The site on integration host factor subunit alpha from Sphingomonadaceae posed a mixed chemical problem. A largely hydrophobic helix face adjoined an exposed strand edge, with charged side chains around both, so a binder had to cover nonpolar surface while satisfying nearby polar groups.

Target sequence: MARDGKTLTRAQIAKAISRNTPITVVQAYAFADAILEHMACALERGENVKISRFGTFVQREKGRRLARNPNTGEKAVVTARRVVTFNPSDFLRQRVAGPID

Starting nanobody: QVQLVESGGGLVQAGDSLRLSCAASGRSFSIIIMAWFRQAPGKEREFVAAINWSRGSTYYADSVRGRFTISKDNAKNTVNLRMNSLKSEDTAIYYCAANAAFYDSSGNVVIDGFYWGQGTQVTVSS

Modelled complex:
Amino acid sequence: MARDGKTLTRAQIAKAISRNTPITVVQAYAFADAILEHMACALERGENVKISRFGTFVQREKGRRLARNPNTGEKAVVTARRVVTFNPSDFLRQRVAGPID
Amino acid sequence: QVQLVESGGGLVQAGDSLRLSCAASGRSFSIIIMAWFRQAPGKEREFVAAINWSRGSTYYADSVRGRFTISKDNAKNTVNLRMNSLKSEDTAIYYCAANAAFYDSSGNVVIDGFYWGQGTQVTVSS
């Protein structure tokens, strides 16, 4: 697949849904937004999100350390931040890696 | 999985009101969005109304805006459609639909398509 630097957007996904279903672009956007919001809420709760035949959004805790308060000298735990990574399903990996001969 | 059961359909006269209900049931699920679609004989299924479950935002087809009201009951996992000022054009089978998420055995939130009810007939005589 040749790429010209463009990124697929939520709006373009909504247009694609609307072209292939009996719903309007406004309604398709609302449905996509609801799904993405539900995913975001799950991730905020520390839960992973799996989309069948697509992949899993997985959370990892990164870097816990001690640091001193420069004003008081007291040690405090600098809480590790959570990061989200995307693990593609085997199905998606094969679709992306498939040859075009 | 989620099962959707519609109720409240029937035969009414133009100008009347009718209330449809749809109850969702199943194991370990949460609703993302619930919606009503309808299909008249010989026509394609069309969107009627939807409600975002967590936010409560509502969406309506232009043909029903101002006449129909979608609402939800969180405790019962039930969506309602109050239909006022019914017209003969509103005659159709009304289908409940839901997008839902499930917890799998590993505790992942799994999002997997739309679920549909069996439909309930609404007939509006002139």
């Amino acid at each position: 697949m040749a790429r010209d630097g463009k990124t697929l957007t939520r709006a373009q996904i909504a247009k694609a849904i609307s072209r292939n279903t009996p719903i309007t672009v406004v309604q398709a956007y609302a449905f996509a937004d609801a799904i993405l919001e539900h995913m975001a809420c799950a991730l905020e709760r520390g839960e992973n999100v799996k989309i069948s035949r697509f992949g899993t959004f997985v959370q990892r805790e990164k870097g816990r350390r001690l640091a001193r308060n420069p004003n008081t000298g007291e040690k405090a735990v600098v809480t590790a931040r959570r990061v989200v990574t995307f693990n593609p399903s085997d199905f998606l990996r094969q679709r992306v890696a498939g040859p075009i001969d | 999985q989620v099962q959707l059961v519609e109720s409240g359909g029937g035969l009414v006269q133009a100008g009347d009101s009718l209330r449809l209900s749809c109850a969702a049931s199943g194991r370990s699920f949460s609703i993302i969005i619930m919606a009503w679609f309808r299909q008249a004989p010989g026509k394609e299924r069309e969107f009627v109304a939807a409600i975002n479950w967590s936010r409560g935002s509502t969406y309506y087809a232009d043909s029903v805006r101002g006449r129909f009201t979608i609402s939800k009951d969180n405790a019962k996992n039930t969506v309602n459609l109050r239909m006022n000022s019914l017209k003969s054009e509103d005659t159709a089978i009304y289908y409940c639909a839901a997008n839902a998420a499930f917890y799998d055995s590993s505790g992942n939130v799994v999002i997997d398509g739309f679920y549909w009810g069996q439909g309930t007939q609404v007939t509006v005589s002139s």

Numbering runs sequentially along each chain, without an antibody scheme. All structures were computed, and every verdict on binding came from a prediction rather than a measurement.

In the starting model, binder I32, I33, N99 and F114 lay against the helix carrying target F31, A34, I35 and H38, while framework F37 and F47 covered target I23. In CDR3, the backbones of V109 and I111 hydrogen-bonded to target N48 and K50. Each round edited the working design, meaning the best one so far.

## Round 1: R55E/A101G

Predicted affinity decreased after R55E/A101G, relative to the starting design. In CDR2, R55 had formed a salt bridge with target E37, whereas glutamate found no steady partner. Position 101 in CDR3 only grazed target H38 with either residue. Putting an acid near an acid was a plausible cause, though the glycine could also have loosened the loop. Neither edit was kept.

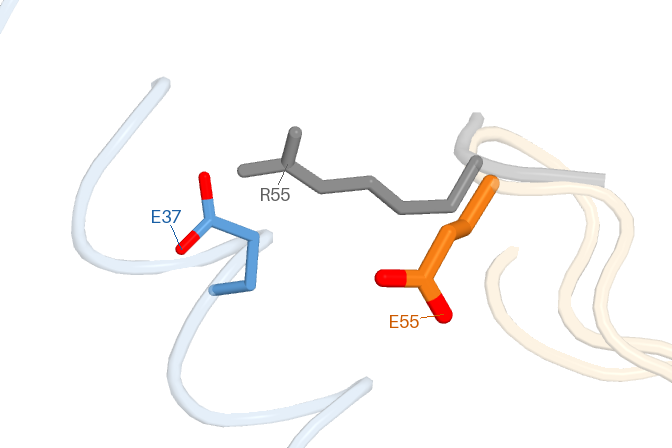
R55E near target E37, with the old side chain in gray, the new one in orange and target residues in blue. The close-ups each come from a single predicted structure, whose polar contacts are dashed; the text counts only contacts that most of the models share.

## Round 2: N99F

The N99F variant's predicted affinity increased. This CDR3 position rested on target I35 before and after, but an aromatic ring probably suited that aliphatic surface better than a polar amide. Binder I111 also traded its contact with target I35 for packing against V49 and I51 on the strand. N99F entered the working design.

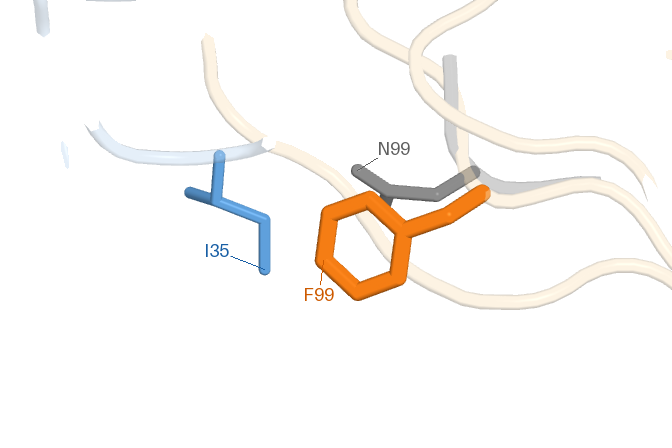
N99F beside target I35.

## Round 3: I31T/N52S

For I31T/N52S, the modelled consequence for complex formation was no real difference. Position 31 in CDR1 only brushed target H38, and position 52 in CDR2 only brushed target A34, with old and new residues alike. Shrinking side chains so lightly engaged presumably sacrificed little. The working design stayed as it was.

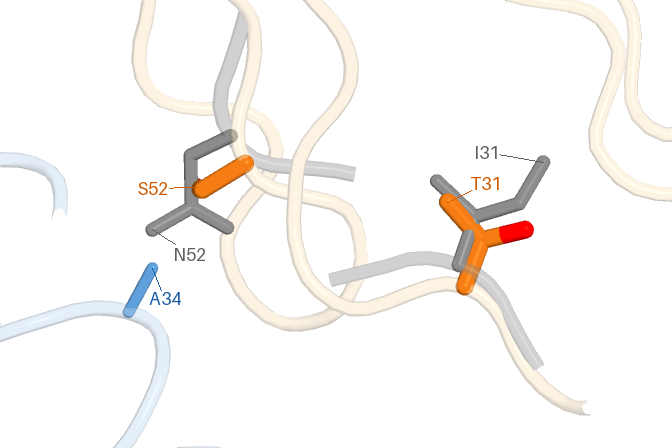
N52S and I31T, with target A34.

## Round 4: R55G/I111F

Computed affinity fell sharply with R55G/I111F. Binder R55 had paired with target E37, and I111 had nestled against target M39, V49 and I51 while bonding to the K50 backbone. The variant could not be placed reliably, so its contacts were unknown. Losing the charge pair, adding CDR2 flexibility or fitting the rigid ring poorly could each have contributed. Both edits were dropped.

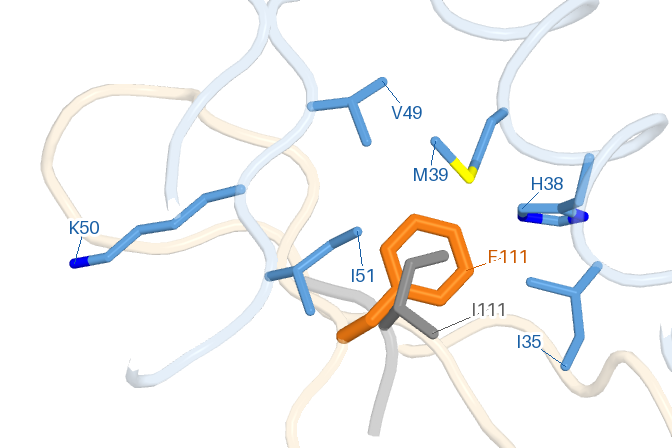
I111F among target I35, H38, M39, V49, K50 and I51.

## Round 5: F114I

The F114I variant was predicted to bind more weakly. The CDR3 phenylalanine had lain against target F31, but isoleucine made no lasting contact, probably for lack of reach. Binder F47 and Y59 picked up contact with that target ring, while the R55 salt bridge and some packing by F37 and I111 disappeared. F114 stayed.

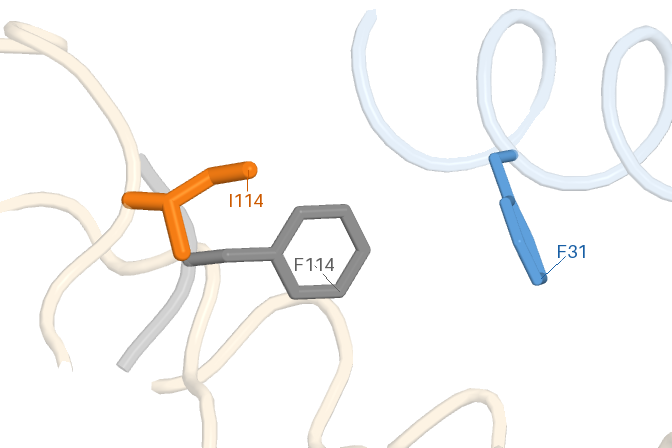
F114I near target F31.

## Round 6: F114V

F114V likewise brought a predicted loss in complex formation. Valine also failed to engage target F31, and although binder F47 again met that ring, I111 came away from target V49 and I51. These two single edits suggested that a short, branched side chain could not stand in for the aromatic one here. The edit was discarded.

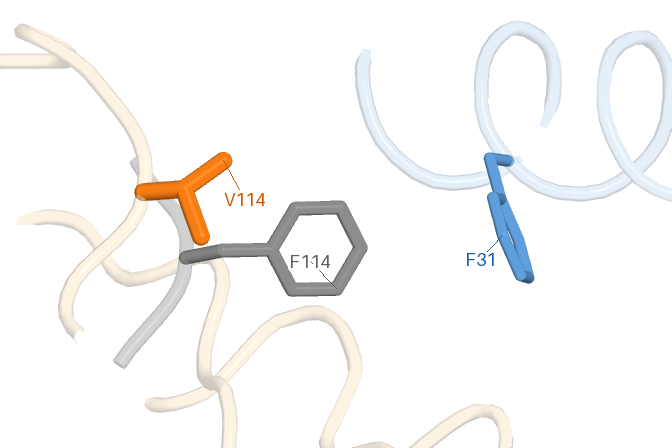
F114V near target F31.

## Round 7: F99R/V109D

Against the working design, predicted affinity dropped steeply after F99R/V109D. Binder F99 had covered target I35, and V109 had packed against target A42 and E47 while its backbone bonded to N48 and K50. No dependable structure emerged. Both edits put charge into packed positions, with the aspartate next to target E47, so either could have been costly. Neither was kept.

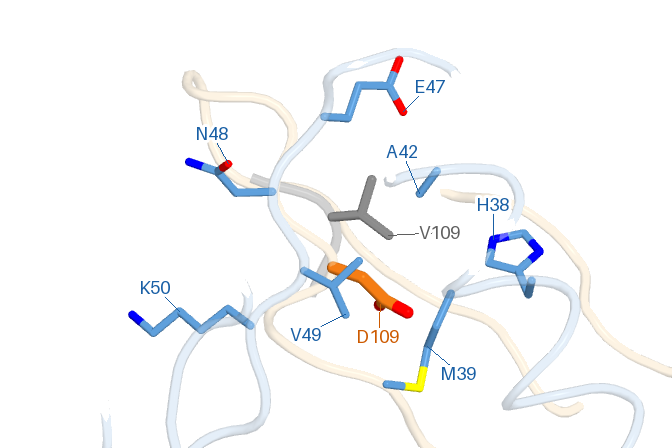
V109D laid onto the earlier design's pose, near target A42, E47, N48 and K50.

## Round 8: I31S/V109I

The I31S/V109I variant's computed affinity was much lower. Serine skimmed target H38 as isoleucine had, and I109 retained the valine's packing and backbone bonds. Elsewhere, binder N108 gained a hydrogen bond to target N48, and F114 lost target F31. These modest shifts did not explain so large a drop, and the pair was discarded.

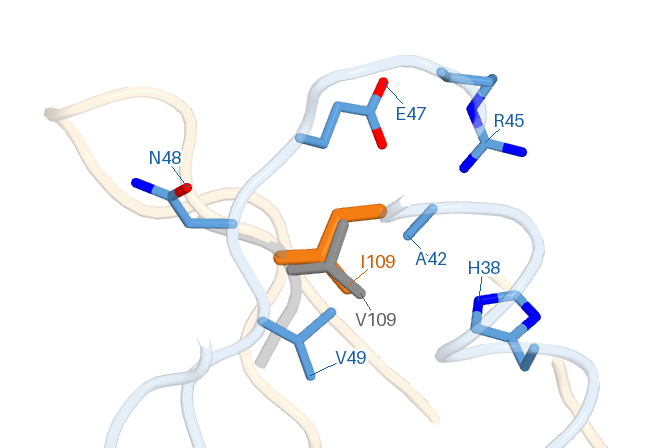
V109I among target H38, A42, R45, E47, N48 and V49.

## Round 9: Y103R/N108F

Y103R/N108F produced a predicted gain in complex formation. In CDR3, Y103 had hydrogen-bonded to target E47, and arginine made a salt bridge there instead, despite lying close to positively charged target R45. N108 had hardly reached the strands, whereas F108 spread across target N48, V49, K50, T56 and V58.

The ring apparently covered surface that the small amide had left open, though the pairing obscured each edit's share. Both joined the working design.

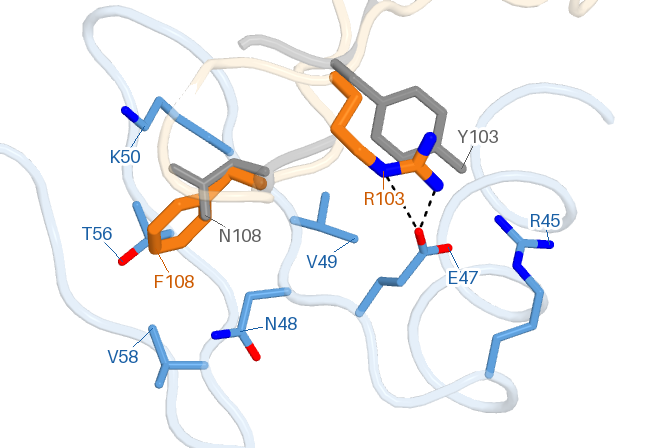
N108F and Y103R with target R45, E47, N48, V49, K50, T56 and V58.

## Round 10: F99N/F108N

Modelled affinity decreased greatly when F99N/F108N restored both asparagines. N99 still touched target I35, but N108 gave up the broad strand coverage, and binder I111 returned to target I35 from V49 and I51. R103 was still present, so it evidently could not compensate for losing both rings. The phenylalanines were retained.

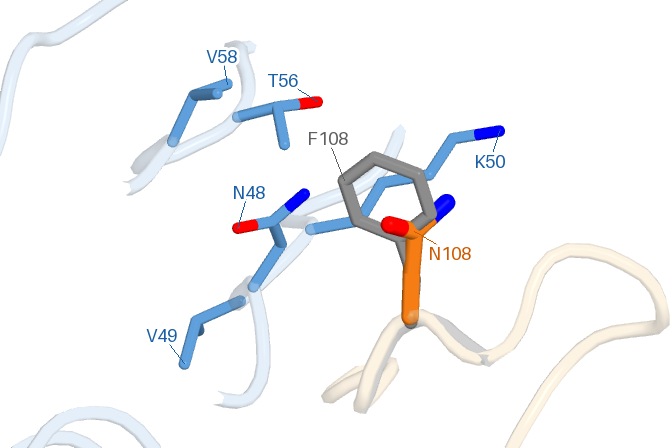
F108N beside target N48, V49, K50, T56 and V58.

## Round 11: I32L

The I32L variant's predicted affinity fell a long way. In CDR1, isoleucine had fitted against target A34, I35 and H38. Leucine kept I35 and H38 but lost A34, and binder I111 lost target V49. Since these side chains are isomers of similar hydrophobicity, shape was the likely issue, with branching near the backbone fitting this helix better. I32 stayed.

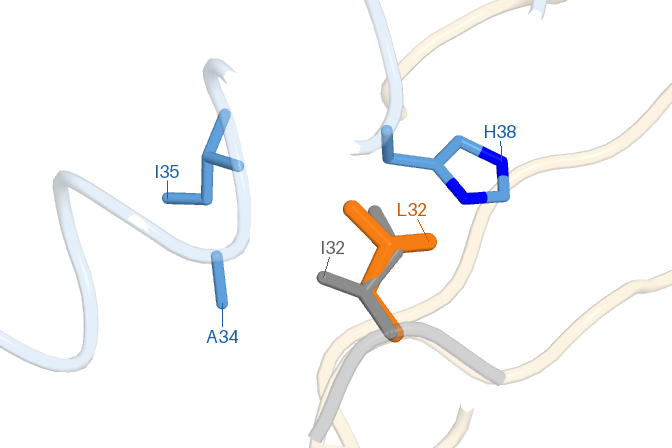
I32L against target A34, I35 and H38.

## Round 12: I32V/F99L

With I32V/F99L, the computed effect on complex formation was a loss. Valine, branched like isoleucine, preserved contact with target A34, I35 and H38, and L99 still met I35. Binder N52 and A101 gained helix contacts, while binder F47 lost target I23 and binder A50 lost target F31. The smaller side chains may have filled the space less completely. Neither was adopted.

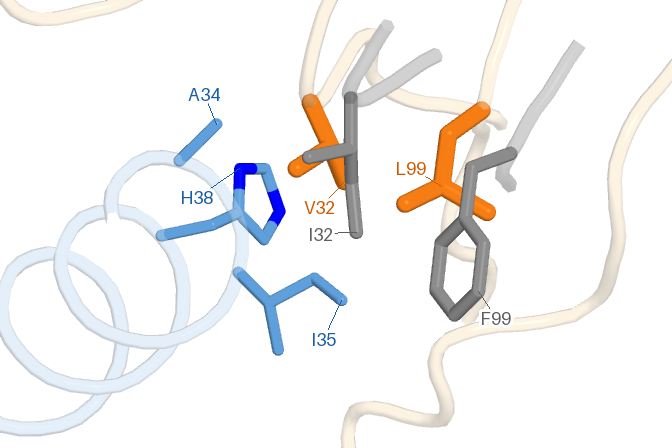
I32V and F99L with target A34, I35 and H38.

## Round 13: N52L/I111Y

Predicted affinity rose over the working design following N52L/I111Y. Leucine turned a glancing CDR2 contact into packing on target F31 and A34. Y111 gave up target I51 but packed against H38, M39 and V49, hydrogen-bonding to the H38 side chain and the backbone of H38 and M39. Its own backbone now bonded to target S52 as well as K50.

Tyrosine offers both a ring and a polar tip, which may explain the contrast with phenylalanine in round 4, although each came with a different second edit. The gain came despite binder R55 losing its salt bridge and F114 losing target F31. Both edits were carried forward.

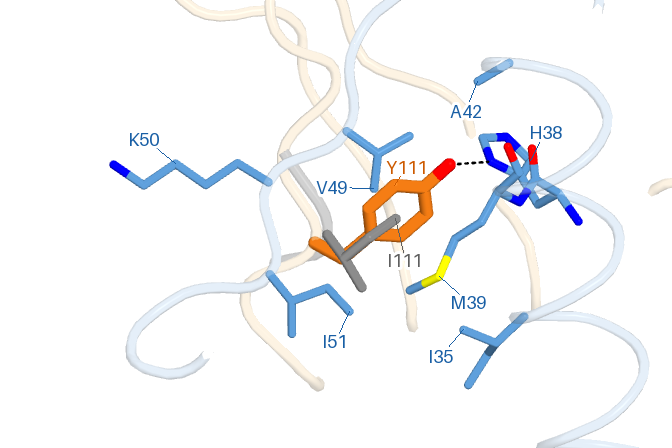
I111Y among target I35, H38, M39, A42, V49, K50 and I51.

## Round 14: Y59H/Y111R

The Y59H/Y111R variant was expected to bind far more weakly, and it yielded no trustworthy complex. In CDR2, Y59 had rested on target Q27 and A30, while Y111 had bridged helix and strand. Burying an arginine beside target M39 and V49 seemed the likelier problem, but the histidine was not tested separately. Both were dropped.

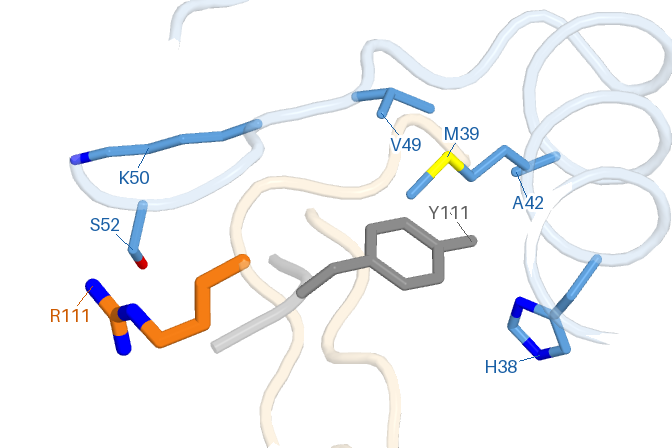
Y111R laid onto the earlier design's pose, near target H38, M39, V49, K50 and S52.

## Round 15: F99P/Y111I

F99P/Y111I meant a large predicted loss in complex formation. Proline no longer held target I35. Isoleucine kept target M39 and the K50 backbone bond but lacked the tyrosine's other hydrogen bonds and packing. A new salt bridge from binder D104 to target K50 did not make up the difference, and proline may also have distorted CDR3. Neither edit was kept.

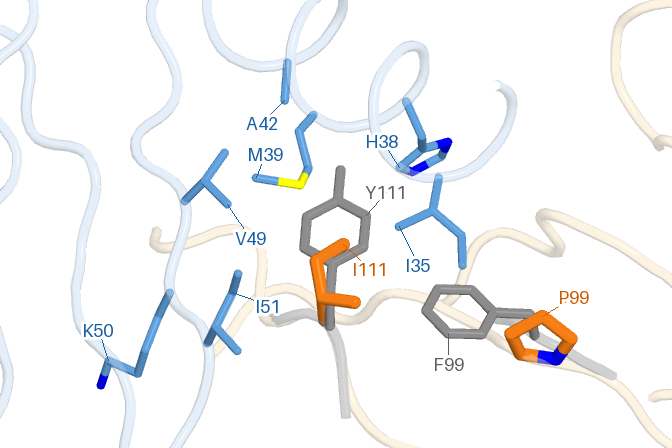
Y111I and F99P with target I35, H38, M39, V49 and K50.

## Round 16: Y111T/D112A

Computed affinity was greatly reduced after Y111T/D112A, and the variant's placement was too uncertain to read contacts from. Threonine has a hydroxyl but was probably too short to span from strand to helix as Y111 had. Alanine also removed the CDR3 aspartate that had hydrogen-bonded to target S52. The working design was unchanged.

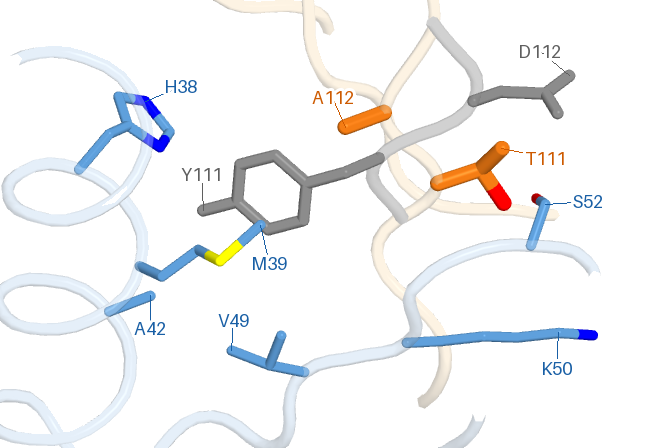
Y111T and D112A laid onto the earlier design's pose, near target H38, M39, K50 and S52.

## Round 17: S54R

The S54R variant's predicted affinity was about the same. The CDR2 serine had made no steady contact, and arginine only grazed target E37 without forming a salt bridge. An opposite charge at this presumably solvent-exposed edge seemed to offer little. The edit was not adopted.

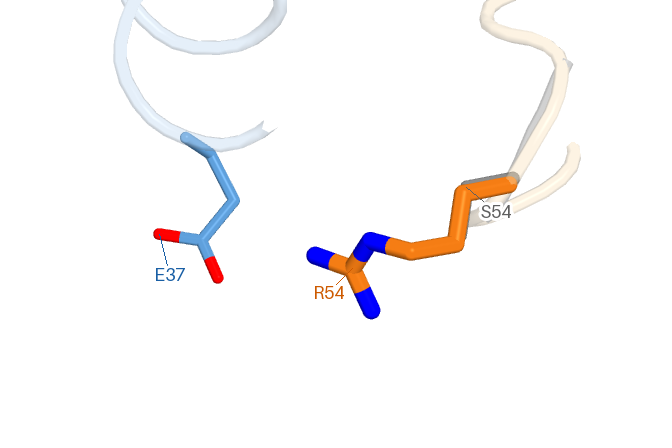
S54R near target E37.

## Round 18: Y59L/G107A

Y59L/G107A made little modelled difference to complex formation. Leucine kept target Q27 and exchanged A30 for F31, while position 107 in CDR3 still only brushed target N48. Binder F114 regained target F31, but L52 lost target A34 and Y111 lost its bond to the H38 backbone. The exchanges may have cancelled out, and neither edit was retained.

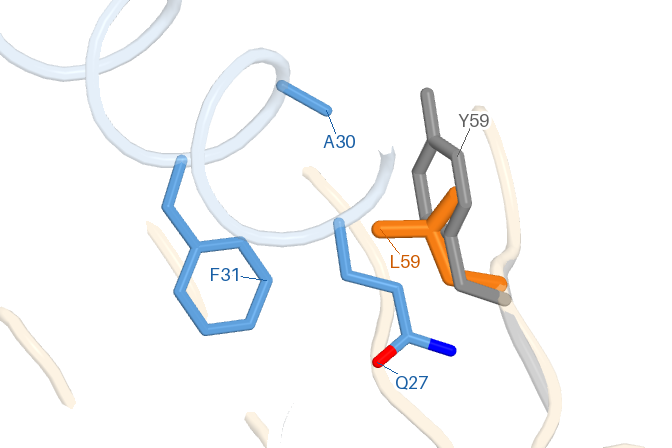
Y59L beside target Q27, A30 and F31.

## Round 19: I32E/R103S

Predicted affinity dropped heavily with I32E/R103S, and no reliable binding arrangement was found. Glutamate put a charge where I32 had packed against target A34, I35 and H38, and serine removed the arginine paired with target E47. The sensitivity of position 32 in round 11 made it a suspect, but either edit could have contributed. Both were discarded.

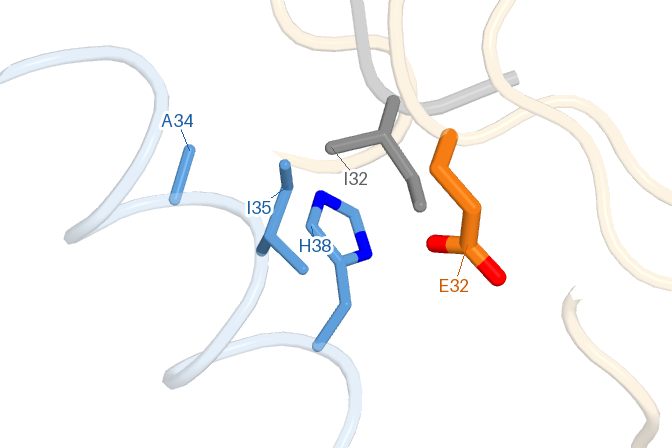
I32E near target A34, I35 and H38.

## What the predictions favored

The best design came from round 13 and carried N52L/N99F/Y103R/N108F/I111Y. Its predicted binding was far better than the starting nanobody's, with a confidently modelled interface.

Final sequence: QVQLVESGGGLVQAGDSLRLSCAASGRSFSIIIMAWFRQAPGKEREFVAAILWSRGSTYYADSVRGRFTISKDNAKNTVNLRMNSLKSEDTAIYYCAAFAAFRDSSGFVVYDGFYWGQGTQVTVSS

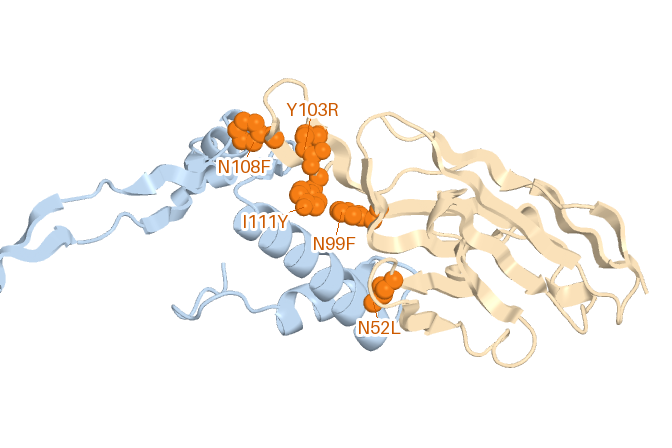
The whole final complex, with the target in pale blue, the binder in pale orange and side chains differing from the start as orange spheres.

Along the helix, the predictions favored well-fitted hydrophobic side chains: isoleucine at binder position 32 against target A34, I35 and H38, and phenylalanine at 99 on target I35. Binder L52, I33 and A50 covered target F31, with F37 and F47 on target I23. Phenylalanine also outperformed smaller branched residues at 114, although its contact with target F31 was absent from the final model.

Along the strand, they favored preserving the backbone pairing of binder 109 and 111, with valine at 109, a broad ring at 108 and tyrosine at 111 reaching target H38 and M39. R103 opposite target E47 and D112 at target S52 supplied polar contacts. Positions 52, 103, 108 and 111 improved only in paired edits, so their individual contributions remained uncertain.

The changes to avoid, by these predictions, were charges at packed binder positions 32, 99, 109 and 111, smaller side chains at 99, 108, 111 and 114, and even a seemingly conservative leucine at 32. Peripheral positions such as 54 and 107 looked more forgiving, but the substitutions tried there brought no predicted gain.